# Tuning a helical minibinder against GrpE

The surface this binder covers is a mostly helical stretch of Protein GrpE from Katanobacteria, where hydrophobic side chains lie among polar and charged ones. The binder is a three-helix design of 70 residues.

Target sequence: MDDSSQPKADNNIENQLREVETKLVEMENNWKRALADYKNLEKRVIEEKEYILKTAGVAIIAQLLPVMDNLEMVSKHCDDTGLKITVKDFKGIFGELGVEEINPIEQHFSSDTMDAIETVEGEKDKVIEVLRKGYKINGNLIRPAGVKVGKGK

Starting binder: MSKKAKELIKEFPKVARELIKAVANGGLESMKEYVKELMMILELIVDELEDGGDEEIEEPLKKIKKIIKR

Co-folded model of the target and the binder:
Amino acid sequence: MDDSSQPKADNNIENQLREVETKLVEMENNWKRALADYKNLEKRVIEEKEYILKTAGVAIIAQLLPVMDNLEMVSKHCDDTGLKITVKDFKGIFGELGVEEINPIEQHFSSDTMDAIETVEGEKDKVIEVLRKGYKINGNLIRPAGVKVGKGK
Amino acid sequence: MSKKAKELIKEFPKVARELIKAVANGGLESMKEYVKELMMILELIVDELEDGGDEEIEEPLKKIKKIIKR
């Protein structure tokens, strides 16, 4: 009777080995999937942090633009050379970081970078006057230029 | 213009540069700190320029003060 148990026990050991091997493969695949998911999450967290901080930075720069406009106006009325140089340096710092003026006098109107505040006498769709400068940072619009556009006839 | 105002005017772009670097590098707490410092320096500059009594710059200075209070 022990001999009939031995064949059954041998098959049971082989099945146990097969089950362990199957679990090992599953665990390895699960580990590889978990590692890939972790790397993807890490990448997404970095990208989302960069987007949030870039958006906050643009908002801060947008709040500072009226300050720069008014300081520039003060420097034009004030006879202090130091103030004029300081305002120029301030604008230069913005330029170094990718802030660009949009001052499209005599250019064709583009809704991508401009708001048409008024239409006036002049060549159709041409910017006749810039009422306020626009700004962009690294190609992203912060504030459109406010312009008067020619109406044609 | 006073010597104090001239010193403050020279400090303003230095702090502005640090703020812009913080924006570029994504340091939110640094951004907050430099914004506070910039607004404080700007308020002092505006106060010194107002004491000069130049009527032509009163409106731009008033607008700057309004922005600082926000």
């Amino acid at each position: 009777m022990d001999d009939s148990s031995q064949p059954k026990a041998d098959n049971n050991i082989e099945n146990q080995l097969r089950e362990v091997e199957t679990k090992l493969v599953e665990m390895e695949n699960n580990w590889k999937r978990a590692l890939a998911d972790y790397k993807n999450l890490e990448k997404r967290v970095i990208e989302e942090k960069e987007y949030i901080l870039k958006t906050a930075g643009v908002a801060i720069i947008a709040q500072l633009l009226p300050v720069m406009d008014n300081l520039e106006m003060v420097s034009k009325h004030c006879d202090d050379t130091g103030l004029k140089i300081t305002v120029k340096d301030f604008k230069g710092i913005f330029g170094e970081l990718g802030v660009e003026e949009i001052n499209p006098i005599e250019q064709h109107f583009s809704s991508d970078t401009m708001d048409a505040i008024e239409t006036v006498e002049g060549e159709k769709d041409k910017v006749i006057e810039v009422l306020r400068k626009g700004y962009k940072i690294n190609g992203n619009l912060i504030r459109p230029a406010g312009v008067k556009v020619g109406k044609g006839k | 213009m006073s010597k104090k105002a001239k010193e403050l005017i020279k400090e303003f772009p230095k702090v502005a540069r640090e703020l812009i670097k913080a924006v570029a590098n994504g340091g939110l707490e640094s951004m907050k700190e430099y914004v506070k410092e910039l607004m404080m320096i700007l308020e002092l500059i505006v106060d010194e320029l107002e004491d000069g009594g130049d009527e032509e710059i009163e409106e731009p200075l008033k607008k700057i003060k309004k922005i600082i209070k926000r």

All structures and outcomes here are computed predictions, and none comes from a binding experiment. Each variant is made from, and compared with, the best design so far, called the template. Mutations are always in the binder.

## 1. Ala16→Ile/Arg17→Lys/Ile57→Phe

Ala16 and Arg17 sit in helix 1 and Ile57 in helix 3. Their contacts are unknown, since the starting design cannot be placed reliably on GrpE. The variant comes out behind in the prediction. Its placement is also uncertain, so contacts cannot explain why.

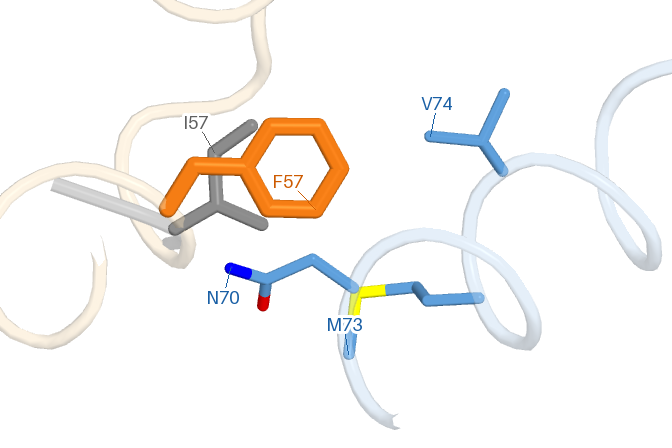
Ile57→Phe near target Asn70, Met73 and Val74 (blue), with the old side chain gray, the new one orange and the old binder laid onto the new pose. Here and below, any dashes link polar atoms that lie close in one sampled model; a bond that most other predictions lack is treated as absent in the text.

## 2. Ile9→Leu/Pro13→Met

Both positions lie in helix 1, still without defined partners. This variant is predicted to bind far more tightly and becomes the template.

Leu9 now rests against target Leu83 and Thr86, and Met13 against target Thr86, Asp89 and Phe90. Proline lacks the backbone NH that a helix uses for hydrogen bonding, so replacing it plausibly steadies helix 1, though Leu9 may share the credit.

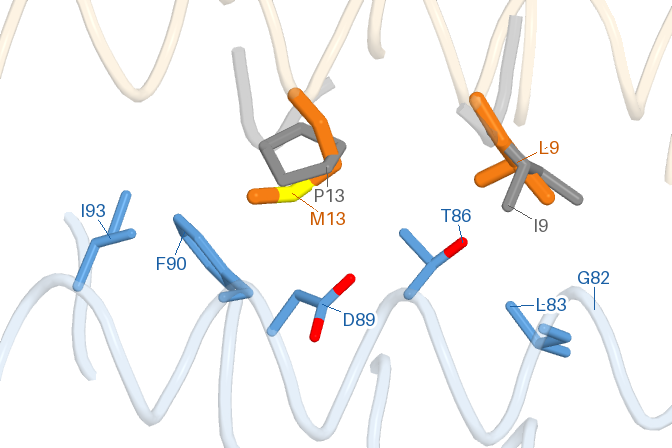
Pro13→Met and Ile9→Leu beside target Leu83, Thr86, Asp89 and Phe90.

## 3. Phe12→Met/Ala16→Ser/Ile67→Leu

Phe12 and Ala16 meet target Phe90, while Ile67 in helix 3 covers target Pro66 and Val67. The modelled interaction gets much weaker, and the binder loses its defined position. Removing a ring and adding a hydroxyl beside target Phe90 may spoil hydrophobic packing.

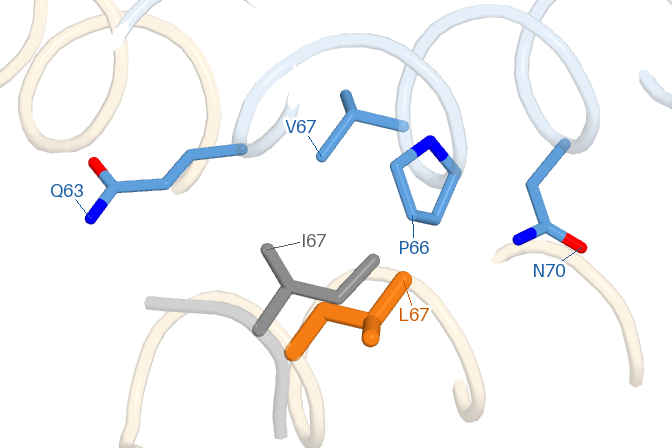
Ile67→Leu with target Gln63, Pro66, Val67 and Asn70.

## 4. Phe12→Trp/Arg17→Phe/Leu49→Met

Phe12 contacts target Phe90, Arg17 lies on target Ile93, and Leu49 in helix 2 grazes target Val74. The prediction puts this variant far behind, with no reliable docking. Two bulky new rings on helix 1 may be more than this surface accommodates.

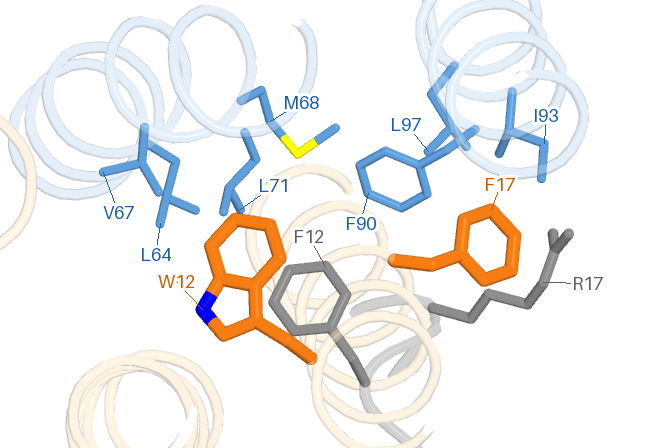
Phe12→Trp and Arg17→Phe near target Val67, Leu71, Phe90 and Ile93.

## 5. Lys6→Leu/Ile64→Arg

Lys6 in helix 1 brushes target Asp80, and Ile64 in helix 3 sits against target Asn70 and Leu71. Predicted binding is much weaker, and no clear complex forms. Burying a charge against the target's leucine is a likely cost, as is perhaps losing a lysine near the aspartate.

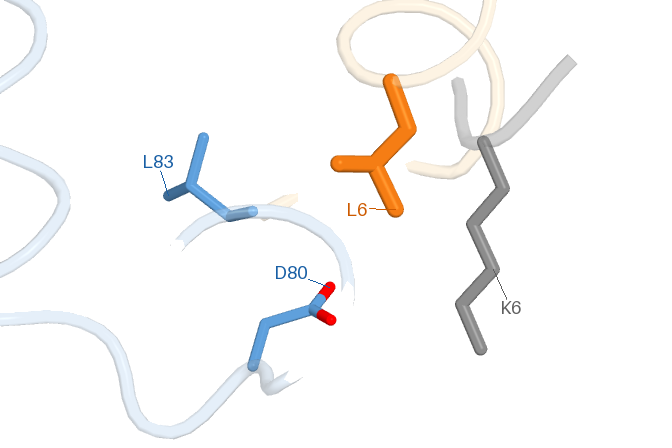
Lys6→Leu beside target Asp80 and Leu83.

## 6. Leu28→Phe/Ile57→Phe

Leu28 in helix 2 just reaches target Ala56, while Ile57 leans on target Val74 and His77. The pair comes out far behind in the prediction, leaving the placement unresolved. Phe57 was also in variant 1, which hints at a poor fit for the ring without isolating it.

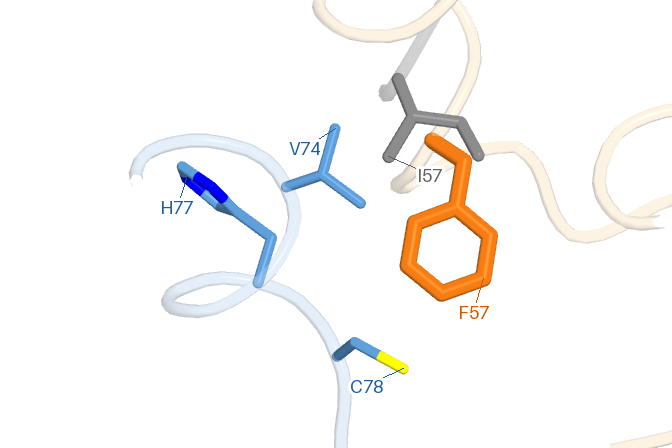
Ile57→Phe with target Val74, His77 and Cys78.

## 7. Met1→Asn/Glu56→His/Ile67→Thr

The N-terminal Met1 touches target Asp80 and Leu83. In helix 3, Glu56 meets target His77, and Ile67 meets target Pro66 and Val67. The modelled interaction weakens sharply, with no dependable interface left. Polar replacements at positions 1 and 67 probably give up useful nonpolar contact.

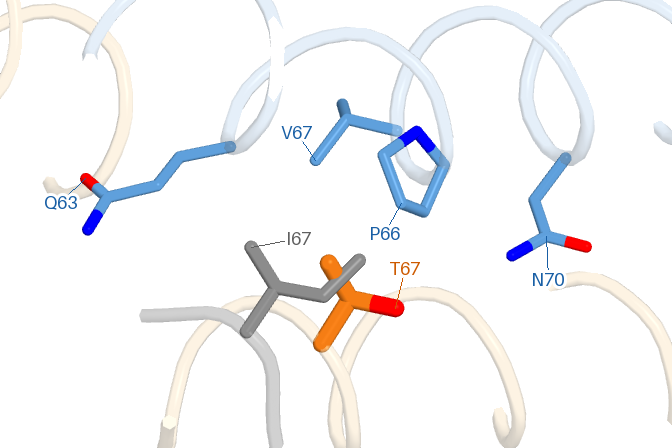
Ile67→Thr with target Gln63, Pro66, Val67 and Asn70.

## 8. Met1→Tyr/Ala16→Trp/Ile64→Val

Met1 lies on target Asp80 and Leu83, Ala16 on target Phe90, and Ile64 on target Asn70 and Leu71. This variant is predicted to bind far more weakly and cannot be docked with confidence. Tryptophan in an alanine's space is the obvious suspect, though the other mutations may contribute.

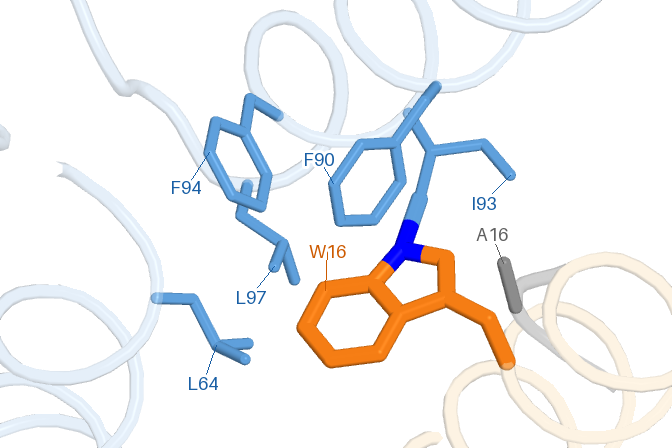
Ala16→Trp among target Leu64, Phe90, Ile93, Phe94 and Leu97.

## 9. Phe12→Leu/Met13→Ile/Ala16→Gly

All three residues contact target Phe90, and Met13 also reaches target Thr86 and Asp89. The variant comes out ahead in the prediction and is the new template.

Leu12 keeps target Phe90, Ile13 adds target Ile93 to methionine's partners, and Gly16 only skims that isoleucine. Leu19 moves from target Ile60 to target Leu97, Ile20 gains target Glu96, and Leu28 gains target Leu53. Glycine usually costs helix stability, but more compact side chains may let helix 1 seat better.

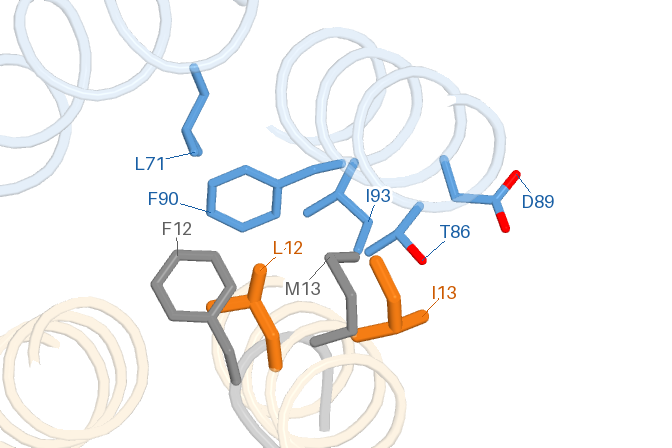
Met13→Ile and Phe12→Leu near target Thr86, Asp89, Phe90 and Ile93.

## 10. Ala5→Met/Ile13→Ala

Ala5 in helix 1 has no consistent partner, whereas Ile13 spans target Thr86, Asp89, Phe90 and Ile93. The modelled interaction gets weaker.

Neither new residue holds a contact, and Met1 and Leu9 slip from target Leu83 to target Ile85. Alanine is probably too short to fill the space at position 13.

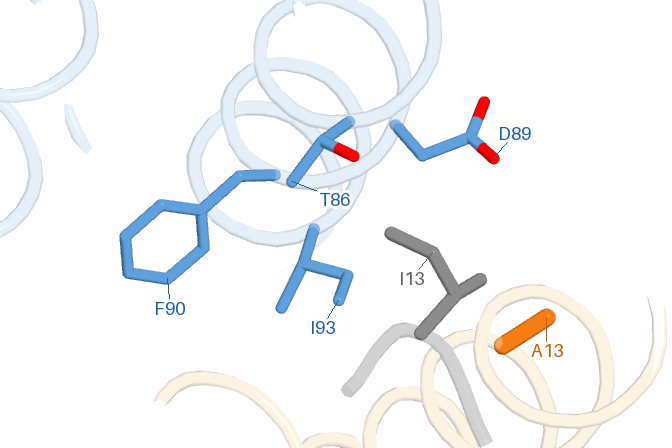
Ile13→Ala with target Thr86, Asp89, Phe90 and Ile93.

## 11. Leu12→Phe/Leu42→Glu/Ile64→Met

Leu12 touches target Phe90, Leu42 in helix 2 touches target Val67, and Ile64 covers target Val67, Asn70 and Leu71. The combination is predicted to bind more tightly and takes over as template.

Phe12 now bridges target Val67, Leu71 and Phe90. Glu42 lies along target Val67 and Leu71 and hydrogen bonds to target Asn70, while Met64 shifts to target Asp69 and Met73. Glutamate seems suited to this mixed patch, with methylenes for packing and a polar tip, but its share of the gain is unknown.

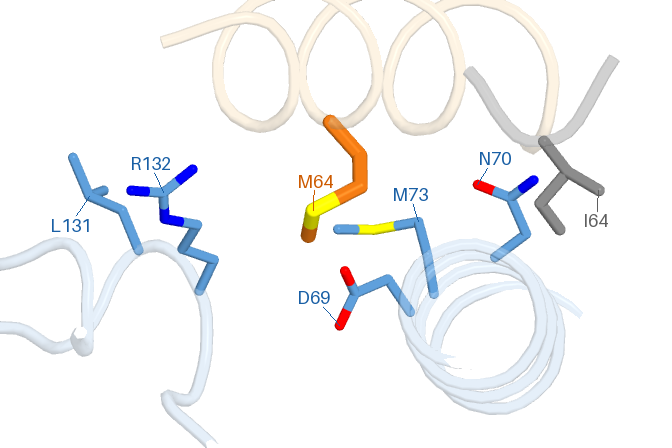
Ile64→Met near target Asp69, Asn70 and Met73, with the old binder laid onto the new pose.

## 12. Met1→Ser/Ile20→Ala/Glu42→Ile

Met1 contacts target Asp80, and Ile20 in helix 1 covers target Ile93, Glu96 and Leu97. Glu42 supplies the hydrogen bond to target Asn70. The variant falls far behind in the prediction and has no settled binding mode. Losing both a hydrophobic anchor and a polar link could account for that.

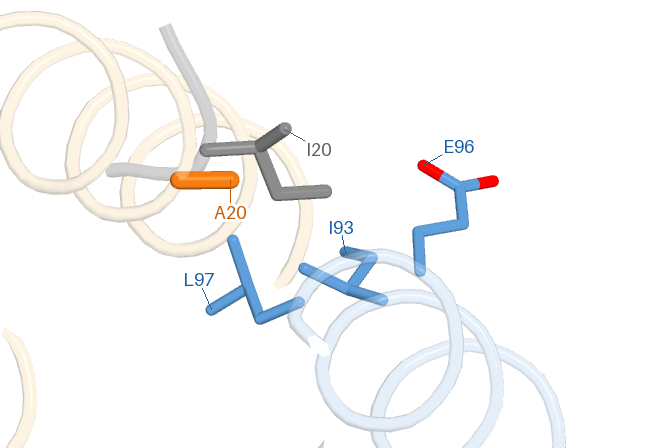
Ile20→Ala beside target Ile93, Glu96 and Leu97.

## 13. Ile20→Ala/Val23→Ile/Ile67→Leu

Ile20 sits on target Ile93, Glu96 and Leu97, sharing the last with Val23 one turn along. Ile67 meets target Arg132 in this template. Binding is predicted to be much weaker.

Ala20 hardly reaches target Ile93, and Leu19 loses target Leu97, although Ile23 retains it. Leu67 contacts target Ile117 and Leu131 and forms a backbone hydrogen bond with target Arg132. These gains apparently cannot offset thinner packing along helix 1.

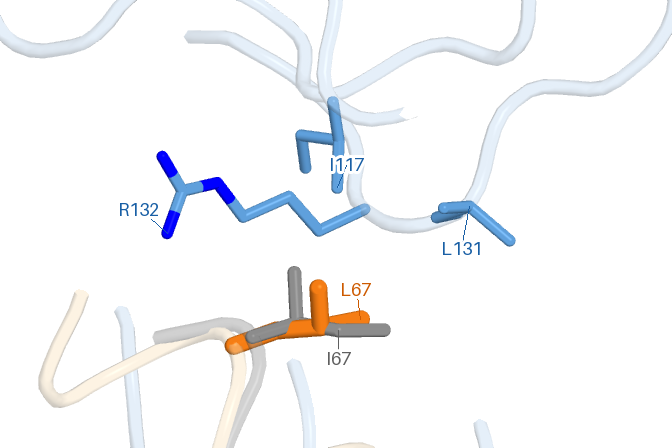
Ile67→Leu with target Ile117, Leu131 and Arg132.

## 14. Val35→Phe/Glu42→Ile/Ile67→Leu

Val35 in helix 2 nestles among target Ile60, Gln63 and Leu64. Glu42 engages target Val67, Asn70 and Leu71, and Ile67 touches target Arg132. The modelled interaction gets far weaker.

The binder shifts on the target. Phe35 keeps valine's partners, Ile42 retains only target Val67, and Leu67 moves to target Pro66 and Val67. The larger ring may displace helix 2, with the hydrogen bond no longer there to help position it.

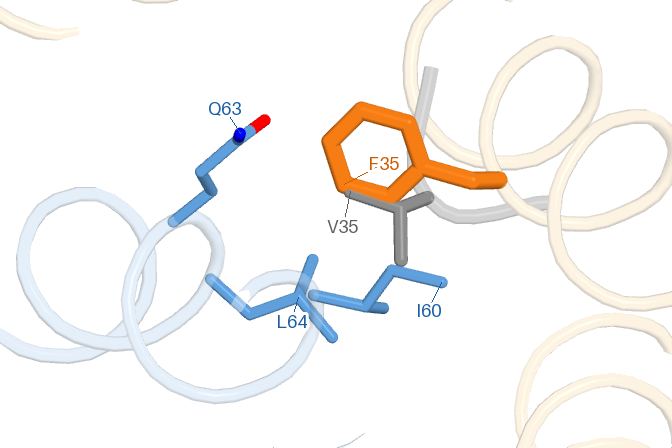
Val35→Phe among target Ile60, Gln63 and Leu64.

## 15. Leu19→Ile/Val23→Leu/Gly26→Asp

Leu19 and Val23 both contact target Leu97, and Gly26, in the following loop, lightly touches target Leu53. This set comes out well behind in the prediction, a large drop that leaves no trustworthy placement. Altered branching may disturb the packing, or the loop may need glycine's flexibility.

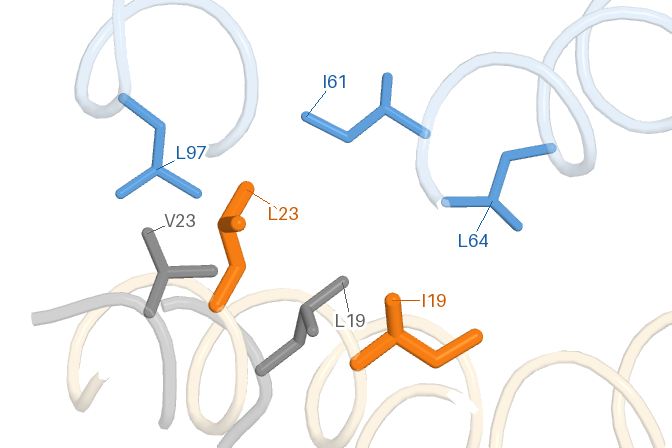
Val23→Leu and Leu19→Ile near target Ile61, Leu64 and Leu97.

## 16. Leu9→Ala/Val46→Leu/Ile68→Val

Leu9 rests on target Leu83 and Thr86, Val46 in helix 2 grazes target Val74, and Ile68 in helix 3 meets target Pro66 and Asp69. Predicted binding is essentially unchanged, so the template stays.

Ala9 keeps only target Thr86, and Val68 has no lasting contact. Meanwhile Leu46 engages target Val74 more fully, and Met1 picks up target Gly82 and Leu83, plus a backbone hydrogen bond with target Asp80. The gains and losses may cancel.

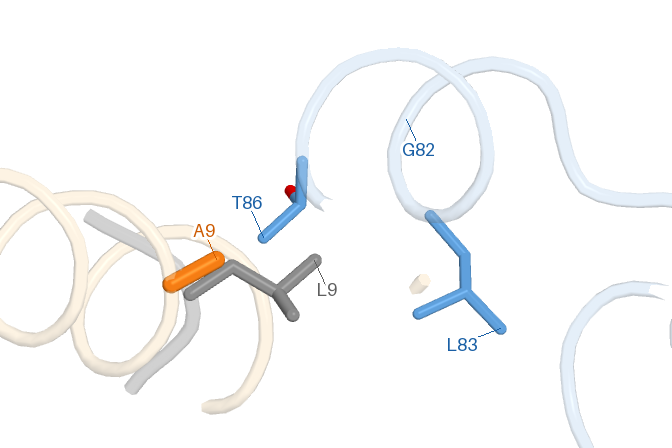
Leu9→Ala beside target Gly82, Leu83 and Thr86.

## What this surface wants from a binder

The best design is variant 11, which has a confidently modelled interface and is predicted to bind far more tightly than the start. It carries Ile9→Leu/Pro13→Ile/Ala16→Gly/Leu42→Glu/Ile64→Met, with position 12 back at phenylalanine.

Final binder: MSKKAKELLKEFIKVGRELIKAVANGGLESMKEYVKELMMIEELIVDELEDGGDEEIEEPLKKMKKIIKR

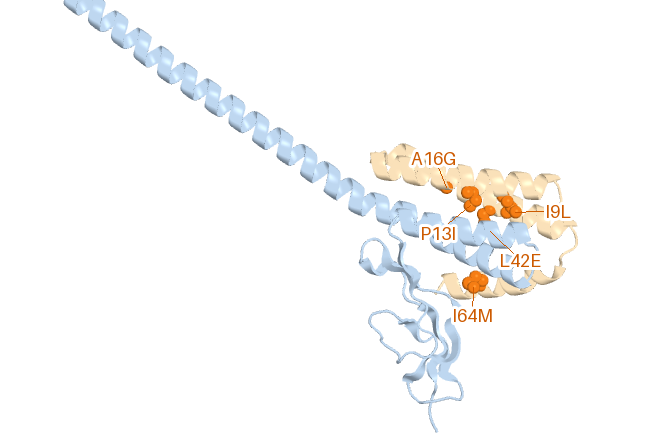
The final complex, with the target pale blue, the binder pale orange and side chains that differ from the start as orange spheres.

Every variant changes several residues, so preferences at single positions are inferences. On helix 1, the predictions favor a hydrophobic stripe: Phe12 and Ile13 around target Phe90, then Leu19, Ile20 and Val23 around target Leu97. Positions 13 and 20 appear to need substantial aliphatic side chains, while position 16 does best kept very small. Position 9 looks more forgiving.

On helix 2, they favor moderate nonpolar residues, with Leu28, Met31, Val35 and Leu38 following the target helix from Leu53 to Leu64, and a glutamate at position 42 that can hydrogen bond to target Asn70. Helix 3 adds nonpolar Ile57, Pro60, Leu61 and Met64 over target Met73, Val74 and His77.

The predictions argue against proline at position 13, alanine at 13 or 20, and arginine at 64. Every variant with an aromatic ring at position 16, 17, 28, 35 or 57 also falls behind, which suggests that this surface rewards a close fit more than added bulk.